# Side-chain changes in a nanobody directed at a colicin E3-like ribonuclease domain

The target is a colicin E3-like ribonuclease domain-containing protein from Pseudomonas.

Target sequence: MALLGRTPGGVLAGAKGVLPGNQTVAEFEKSLSRMPPGERVAQIKEAANNFSAAYGFTKDGKLSKLNGRDVYKGQDGNLYALDTQHGRFEVVSSKNGKHIGEVDFNLQKTKPSDKSGGHDLRLK

Starting nanobody, numbered sequentially along the chain: QVQLVESGGGLVQAGGSLTLSCVASGRTYSALTMGWFRQAPGKEREFVAAISGIDESTNYADSVKGRFTISRDDAKNTVYLQMNSLKPEETAVYYCAAGLGSPYSRRPRDYDYWGQGTQVTVSS

Folding the sequences together gives this model.
């Protein structure tokens, strides 16, 4: 049985070590707008990998393939779909695939649910 | 890195009301689940209520449902517990907690940060 890290430094290490050069989320997001698309996607994917390690999230390969984008399972049971354009996660209910919010790489809630369906995920 | 400080405890007569506050400081994360637990003398710490940072969904222990209300104000980094129709058996130290888990997880071990507690005494 795998144990998820609950050490004070491991689970909530925060954006330190997630973002390049110890920059804030605001600085990181501003830098993304100046990158070519390929570099932007690469930087965001690297930050997401570091985020998942810092906060105990796991990438879900099946849901990622099904939806054509990186999808992580969070410790709260929600799904976190990576936005490779803005460097955020769209948060989605694992019960019904409906969007319930957006968070940045520092676990700050940035937007409420989008009811249009545009950020929903297929579960099957 | 996150410090949680409870306030608002005190002595109240049975049937009365009390509002607890928990202020988070240090590195704060609005996406965290925030919860309240309580511990009466000689008993184990028990779940009272929790609220999601993502969609503000809530969970309550059956014994307090309909009488207690948890809410949060992310601009103030504060979570509240409104306690109405208090009963003498609700005399306890009340603890604020924060973590990455679901508000439906009632286990203390799923929370990473804890306050030092505030005493609530409900007199007959």
């Amino acid at each position: 049985m795998a144990l998820l890290g609950r050490t004070p430094g491991g689970v909530l290490a925060g954006a330190k070590g997630v973002l390049p050069g110890n920059q804030t989320v605001a600085e990181f997001e501003k830098s993304l707008s100046r990158m070519p698309p390929g570099e932007r996607v690469a930087q965001i994917k690297e930050a997401a990998n570091n985020f998942s390690a810092a906060y105990g999230f796991t990438k879900d390969g099946k849901l990622s393939k099904l939806n054509g984008r990186d999808v992580y399972k969070g410790q709260d049971g929600n799904l976190y779909a990576l936005d490779t354009q803005h460097g955020r996660f769209e948060v989605v209910s694992s019960k019904n695939g409906k969007h319930i919010g957006e968070v940045d790489f520092n676990l700050q809630k940035t937007k409420p649910s989008d009811k249009s369906g545009g950020h929903d995920l297929r579960l099957k | 890195q996150v410090q949680l400080v409870e306030s608002g405890g005190g002595l109240v007569q049975a049937g009365g009301s009390l509002t607890l506050s928990c202020v988070a400081s240090g590195r704060t994360y609005s996406a965290l689940t925030m919860g309240w637990f309580r511990q009466a003398p000689g008993k184990e710490r028990e779940f009272v209520a929790a609220i999601s940072g993502i969609d503000e969904s809530t969970n309550y222990a059956d014994s307090v449902k309909g009488r207690f209300t948890i809410s949060r104000d992310d601009a103030k980094n504060t979570v509240y517990l409104q306690m109405n129709s208090l009963k003498p058996e609700e005399t306890a130290v009340y603890y604020c907690a924060a973590g990455l888990g679901s508000p439906y997880s009632r286990r203390p071990r799923d929370y990473d940060y804890w306050g030092q507690g505030t005493q609530v005494t409900v007199s007959s």

All structures and binding outcomes are computed from modelled interfaces rather than measured.

(1) For the G101S variant, predicted affinity declines sharply from that of the starting design, which remains the reference. In CDR3, glycine only grazes target Q75 and D76. Serine adds a faint contact with target R6, while the binder's neighbouring L100 loses its packing against Q75, which may contribute to the decline.

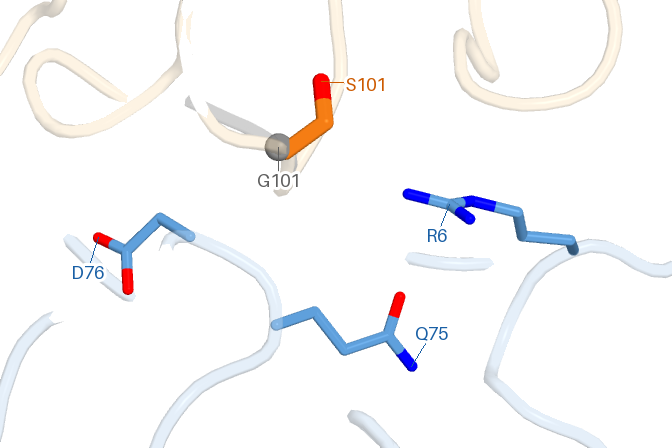
G101S beside target R6, Q75 and D76, with the old side chain in gray, the new in orange and target residues in blue. Dashes in these pictures mark polar contacts in a single prediction; the text counts only contacts that most of the models share.

(2) Bearing Y113D in CDR3, the binder is predicted to bind about as strongly as the reference. Like tyrosine, aspartate lies against target L12, and it adds contact with G10 and hydrogen bonds to the V11 and L12 backbone. Binder Y29 and S30 lose contacts along target N106 to Q108, possibly cancelling these gains. The change is not kept.

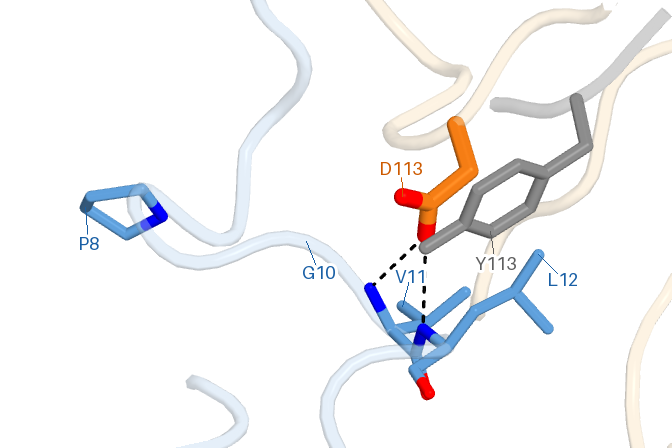
Y113D with target P8, G10, V11 and L12.

(3) When Y29N and D112W enter the binder together, predicted affinity falls steeply. In the reference, Y29 of CDR1 rests against target G14, N106 and L107, while D112 of CDR3 touches target L12 and forms a salt bridge with R6. The changes remove a packing ring and a complementary charge, but the variant cannot be placed reliably on the target, and neither can be blamed alone.

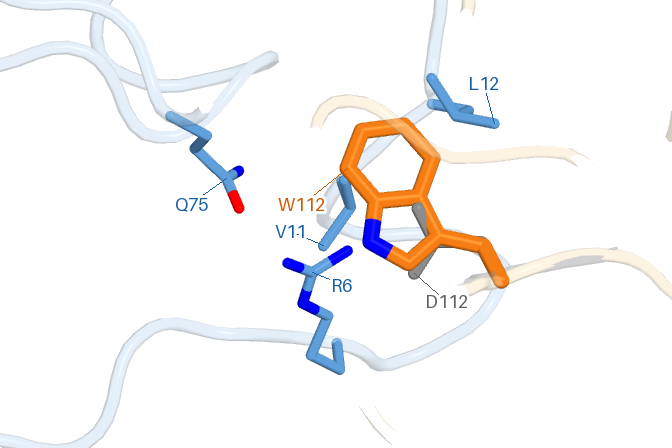
D112W, with the variant laid onto the earlier pose, near target R6, V11, L12 and Q75.

(4) The change S30T in CDR1 yields a tighter predicted binder, which becomes the reference. Threonine keeps the hydrogen bonds that serine makes with target L107, Q108 and K109. Its extra methyl group may steady the loop in this arrangement, although the contacts themselves do not explain the gain.

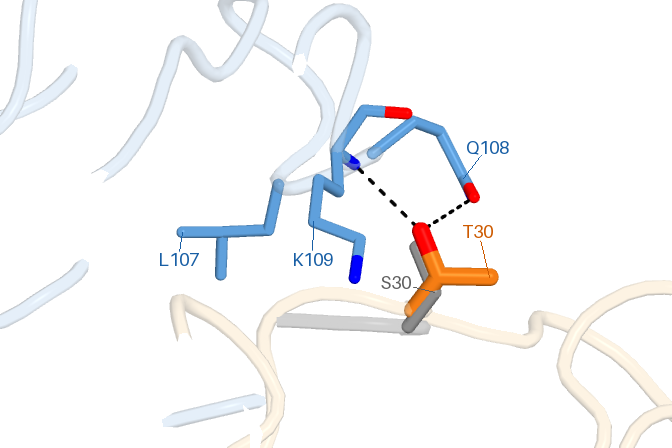
S30T with target L107, Q108 and K109.

(5) With D112V, the computed affinity is markedly down. In this reference the aspartate lies against target L12, without the earlier salt bridge. Valine gives up that packing and merely brushes target P8 and G10, and binder D55 separates from target I100.

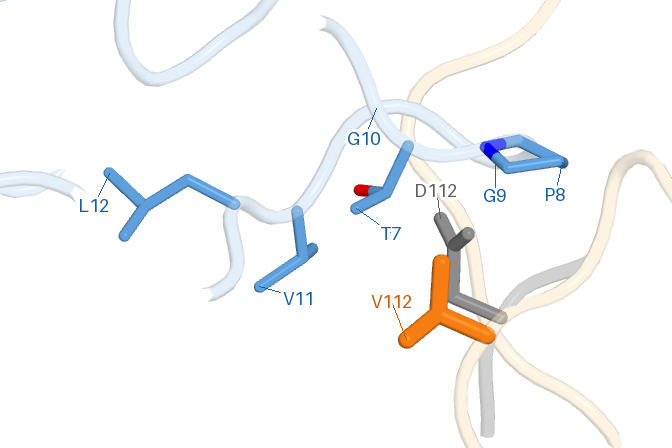
D112V alongside target residues T7 to L12.

(6) After T30V, modelled binding deteriorates greatly. Valine resembles threonine in shape but lacks its hydroxyl, and no dependable bound arrangement emerges. The hydroxyl shared by serine and threonine therefore seems important for holding this reference against target L107 to K109.

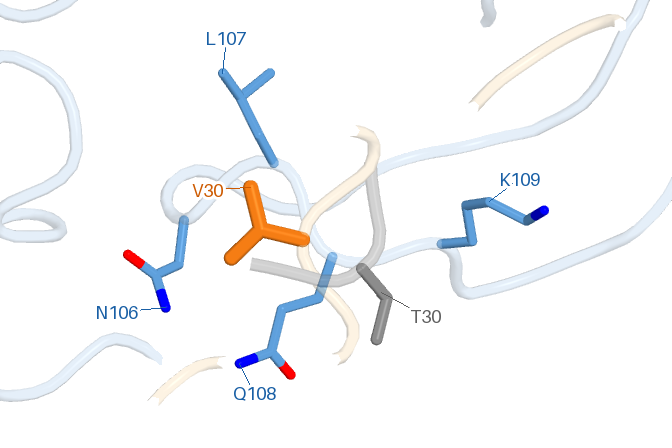
T30V with target N106, L107, Q108 and K109.

(7) For the R27V variant, predicted affinity drops far below the reference. This CDR1 arginine only skims target A15, K16 and N106, and valine scarcely reaches target L12. The cost may be indirect, since binder T28 and T30 lose hydrogen bonds to the target's L107 and Q108 segment.

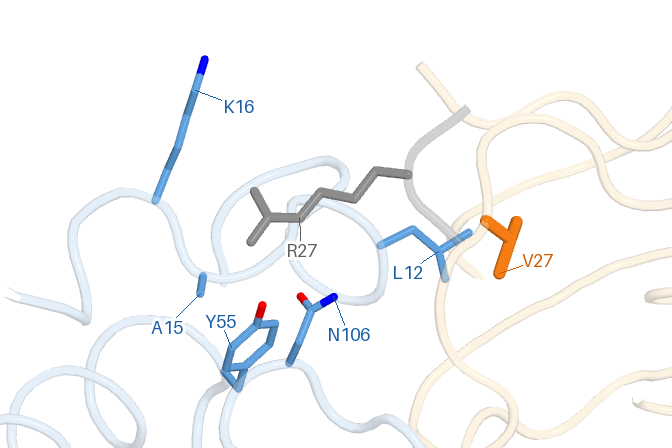
R27V with target L12, A15, K16 and N106.

(8) Bearing D112L, the binder is expected to bind much less strongly. Leucine trades the packing against target L12 for glancing contacts with L3, R6 and L12, and binder T30, L32 and D55 also lose contacts. Together with D112V, this suggests that a hydrophobic side chain suits the position poorly, despite its hydrophobic neighbour on the target.

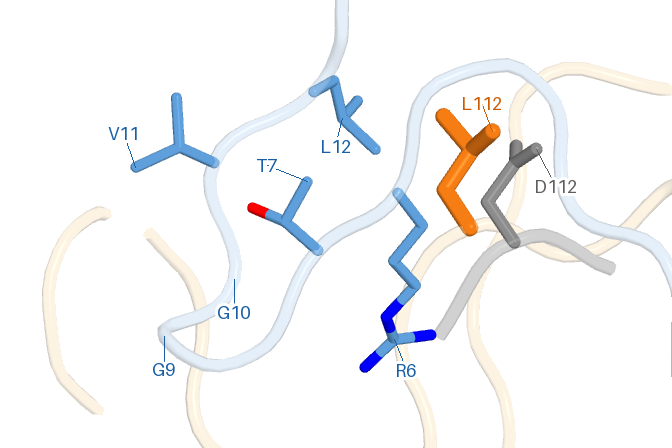
D112L with target R6, G10, V11 and L12.

(9) When G101R is introduced, predicted affinity roughly holds, and the reference is retained. Arginine, like glycine, makes only marginal contact with target Q75 and D76. Size alone therefore cannot account for the serine result, and the contacts leave the difference largely unexplained.

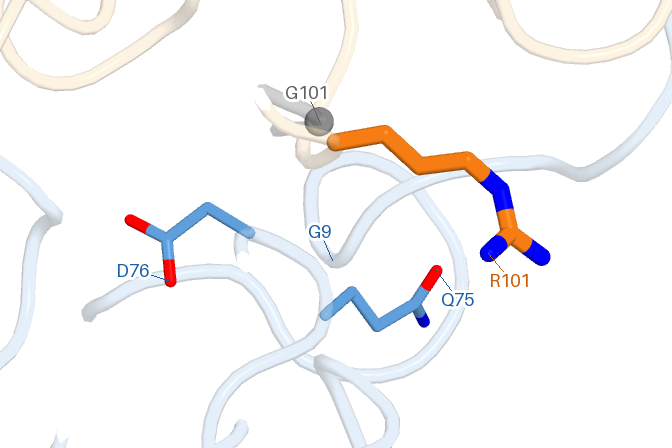
G101R with target G9, Q75 and D76.

(10) The change Y29F gives a looser predicted binder than the reference. Tyrosine lies against target L12, N106 and L107, whereas phenylalanine meets G14 and L107. Binder T30 also loses backbone hydrogen bonds to target L107 and Q108, so removing the hydroxyl may reposition the ring and disturb the adjacent backbone.

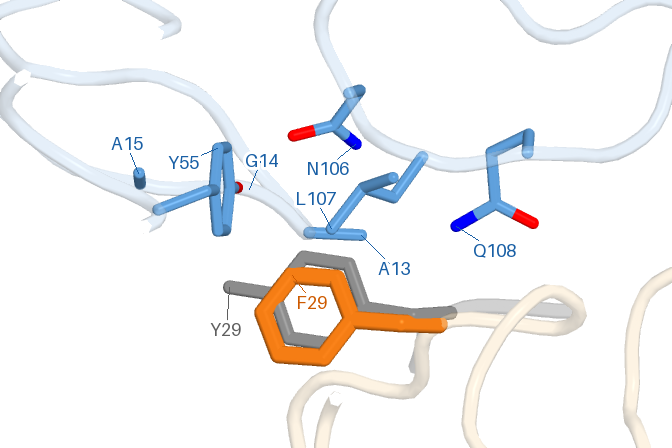
Y29F with target G14, N106, L107 and Q108.

(11) With L32N and L100F combined, computed affinity is far lower. In the reference, L32 of CDR1 contacts target L12, while L100 of CDR3 nestles among target L12, Y55, Q75 and L107 and bonds to the D76 backbone. The variant has no trustworthy placement. Added polarity at binder position 32 or added bulk at 100 could each be responsible.

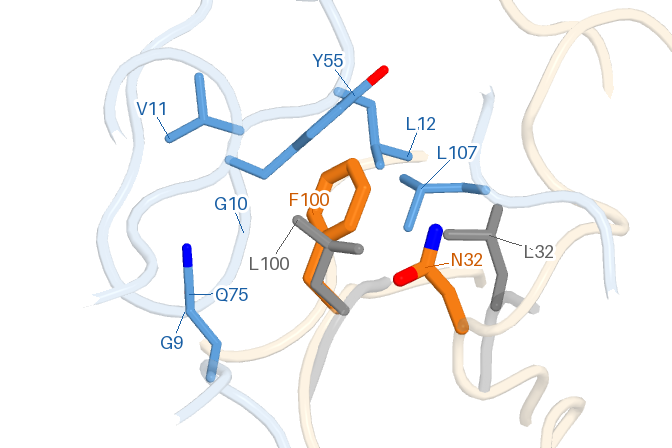
L32N and L100F, with the variant laid onto the earlier pose, near target L12, Y55, Q75 and L107.

(12) After R27I, modelled binding deteriorates. Isoleucine replaces arginine's faint contacts with packing against target L12, and the binder shifts. Binder T28 gains contacts with target N106 and L107 but loses its bond to Q108, while binder Y29 leaves N106 and L107. The new packing apparently fails to repay this rearrangement.

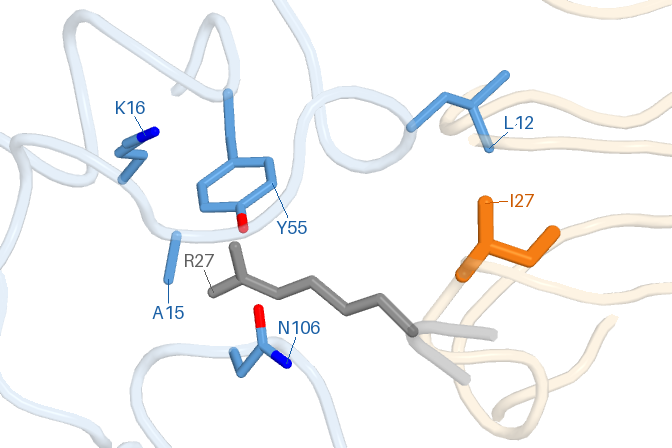
R27I with target L12, A15, K16 and N106.

(13) For the Y113L variant, predicted affinity improves, and the change joins S30T in the reference. Both side chains rest against target L12. A compact aliphatic group may fit that leucine better than a phenol ring does, but no new contact accounts for the gain.

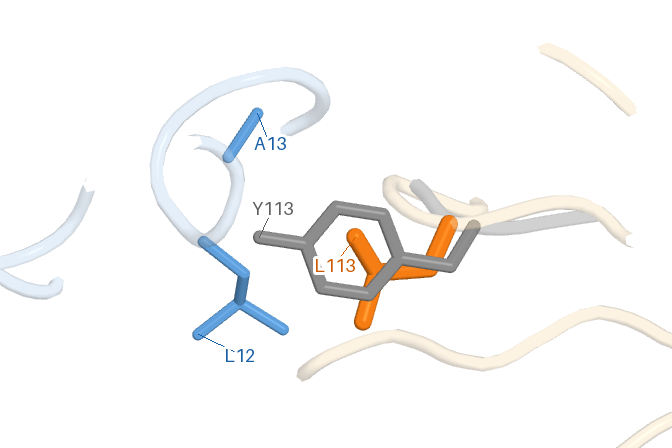
Y113L with target L12 and A13.

(14) Bearing T30V and L32T, the binder is predicted to bind more strongly, and both changes enter the reference. The binder shifts, and CDR1 gives up hydrogen bonds along target L107 to K109. Its V30 instead pairs backbone to backbone with target L12 and settles among G14, Y55, N106 and L107, where a nonpolar side chain plausibly fits. Binder position 32 moves from target L12 to the polar D76, and binder D55 gains a hydrogen bond to target N78. The contrast with variant 6 suggests that V30 depends on T32, although L113 is also now present and L32T is not tested alone.

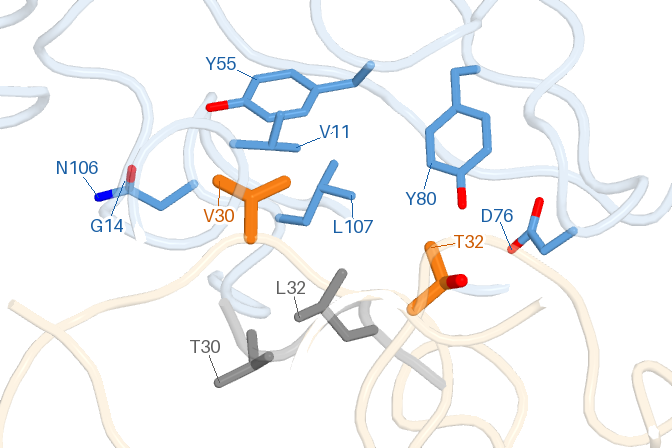
T30V and L32T, with the old binder laid onto the new pose, near target G14, Y55, D76, N106 and L107.

(15) When Y29L and L100V are introduced, predicted affinity falls heavily. The already light contacts of binder position 29 dwindle to target Q108, and the pose moves. Binder V100 retains target Q75 and the D76 backbone bond but meets G10 instead of Y55. Valine may be too short to reach that tyrosine, though the two changes cannot be separated.

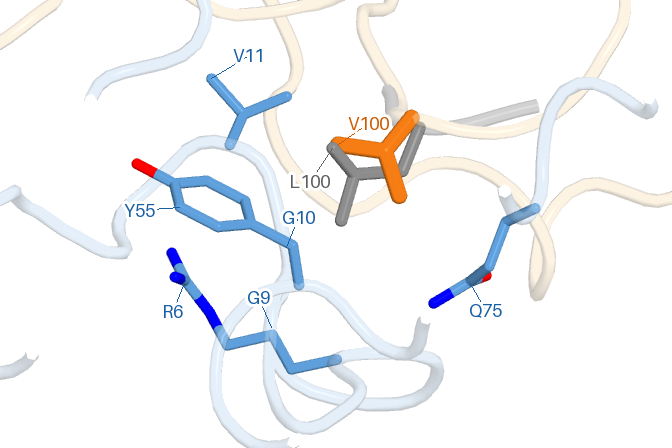
L100V with target G10, Y55 and Q75.

(16) The pair T32L and R109S produces a much looser predicted binder. The restored leucine turns from target D76 back to L12, and binder V30 exchanges target G14, Y55 and N106 for K109. This supports a coupling between binder positions 30 and 32. Position 109 in CDR3 makes no persistent target contact with either side chain, but could act indirectly.

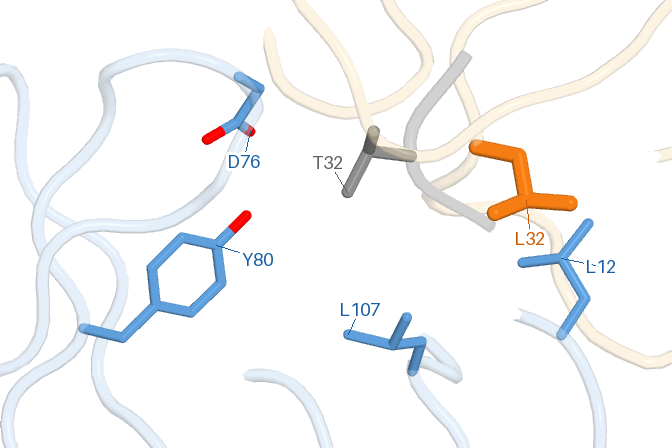
T32L with target L12, D76, Y80 and L107.

(17) With G101S in the present reference, computed affinity is sharply down. Serine again adds a slight contact with target R6 to those with Q75 and D76. This time binder V30 loses its packing against target G14, Y55 and N106, suggesting that a CDR3 change can unseat CDR1.

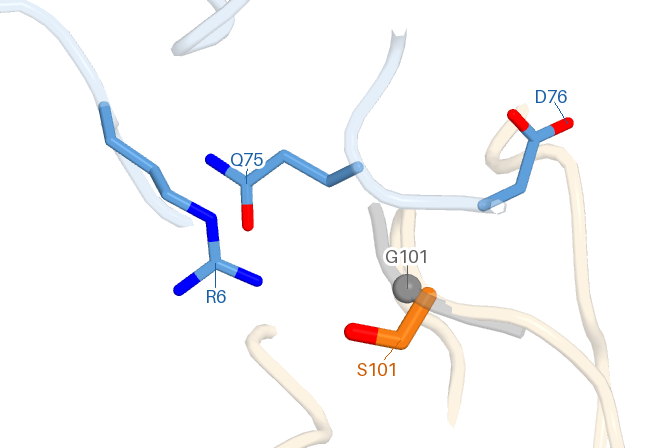
G101S with target R6, Q75 and D76.

(18) After Y29R, modelled binding deteriorates greatly. Tyrosine lightly touches target L12 to G14, N106 and Q108, whereas arginine settles against Q108, and binder V30 loses target G14. The ring may help position the loop, although these modest differences hardly explain so large a loss.

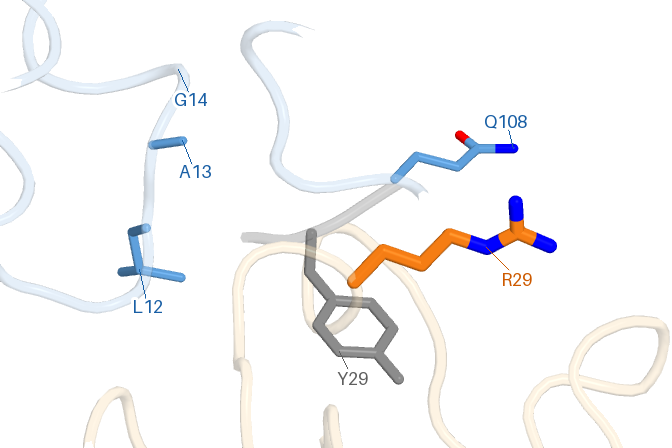
Y29R with target L12, A13, G14 and Q108.

The best design overall is variant 14, which carries S30V, L32T and Y113L relative to the start. It is predicted to bind far better than the starting nanobody, and its interface is modelled with confidence.

Final sequence: QVQLVESGGGLVQAGGSLTLSCVASGRTYVATTMGWFRQAPGKEREFVAAISGIDESTNYADSVKGRFTISRDDAKNTVYLQMNSLKPEETAVYYCAAGLGSPYSRRPRDYDLWGQGTQVTVSS

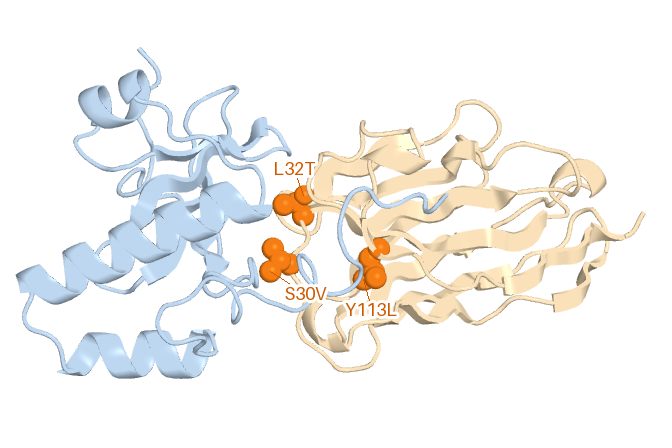
The final complex, with the target in pale blue, the binder in pale orange and the side chains changed by S30V, L32T and Y113L as orange spheres.

The predictions favor a binder whose CDR1 and CDR3 converge around target L12, Y55 and D76. In CDR1, they favor nonpolar V30 against target G14, Y55, N106 and L107, accompanied by small, polar T32 at target D76. In CDR3, they favor leucine at 100, reaching target Y55 and Q75 while bonding to the D76 backbone, and acidic D112 with aliphatic L113 against target L12. Binder T28, I54, D55 and S102 add contacts, but their preferences are untested.

The predictions disfavor V30 alongside L32, hydrophobic replacements for binder R27 or D112, serine at 101, and the tested replacements for Y29. Phenylalanine and valine at binder position 100 also fare poorly, though only paired changes test them. Binder R27, Y29 and G101 have little direct contact in the final model, yet changes there can disturb the contacts of other residues and lower predicted affinity.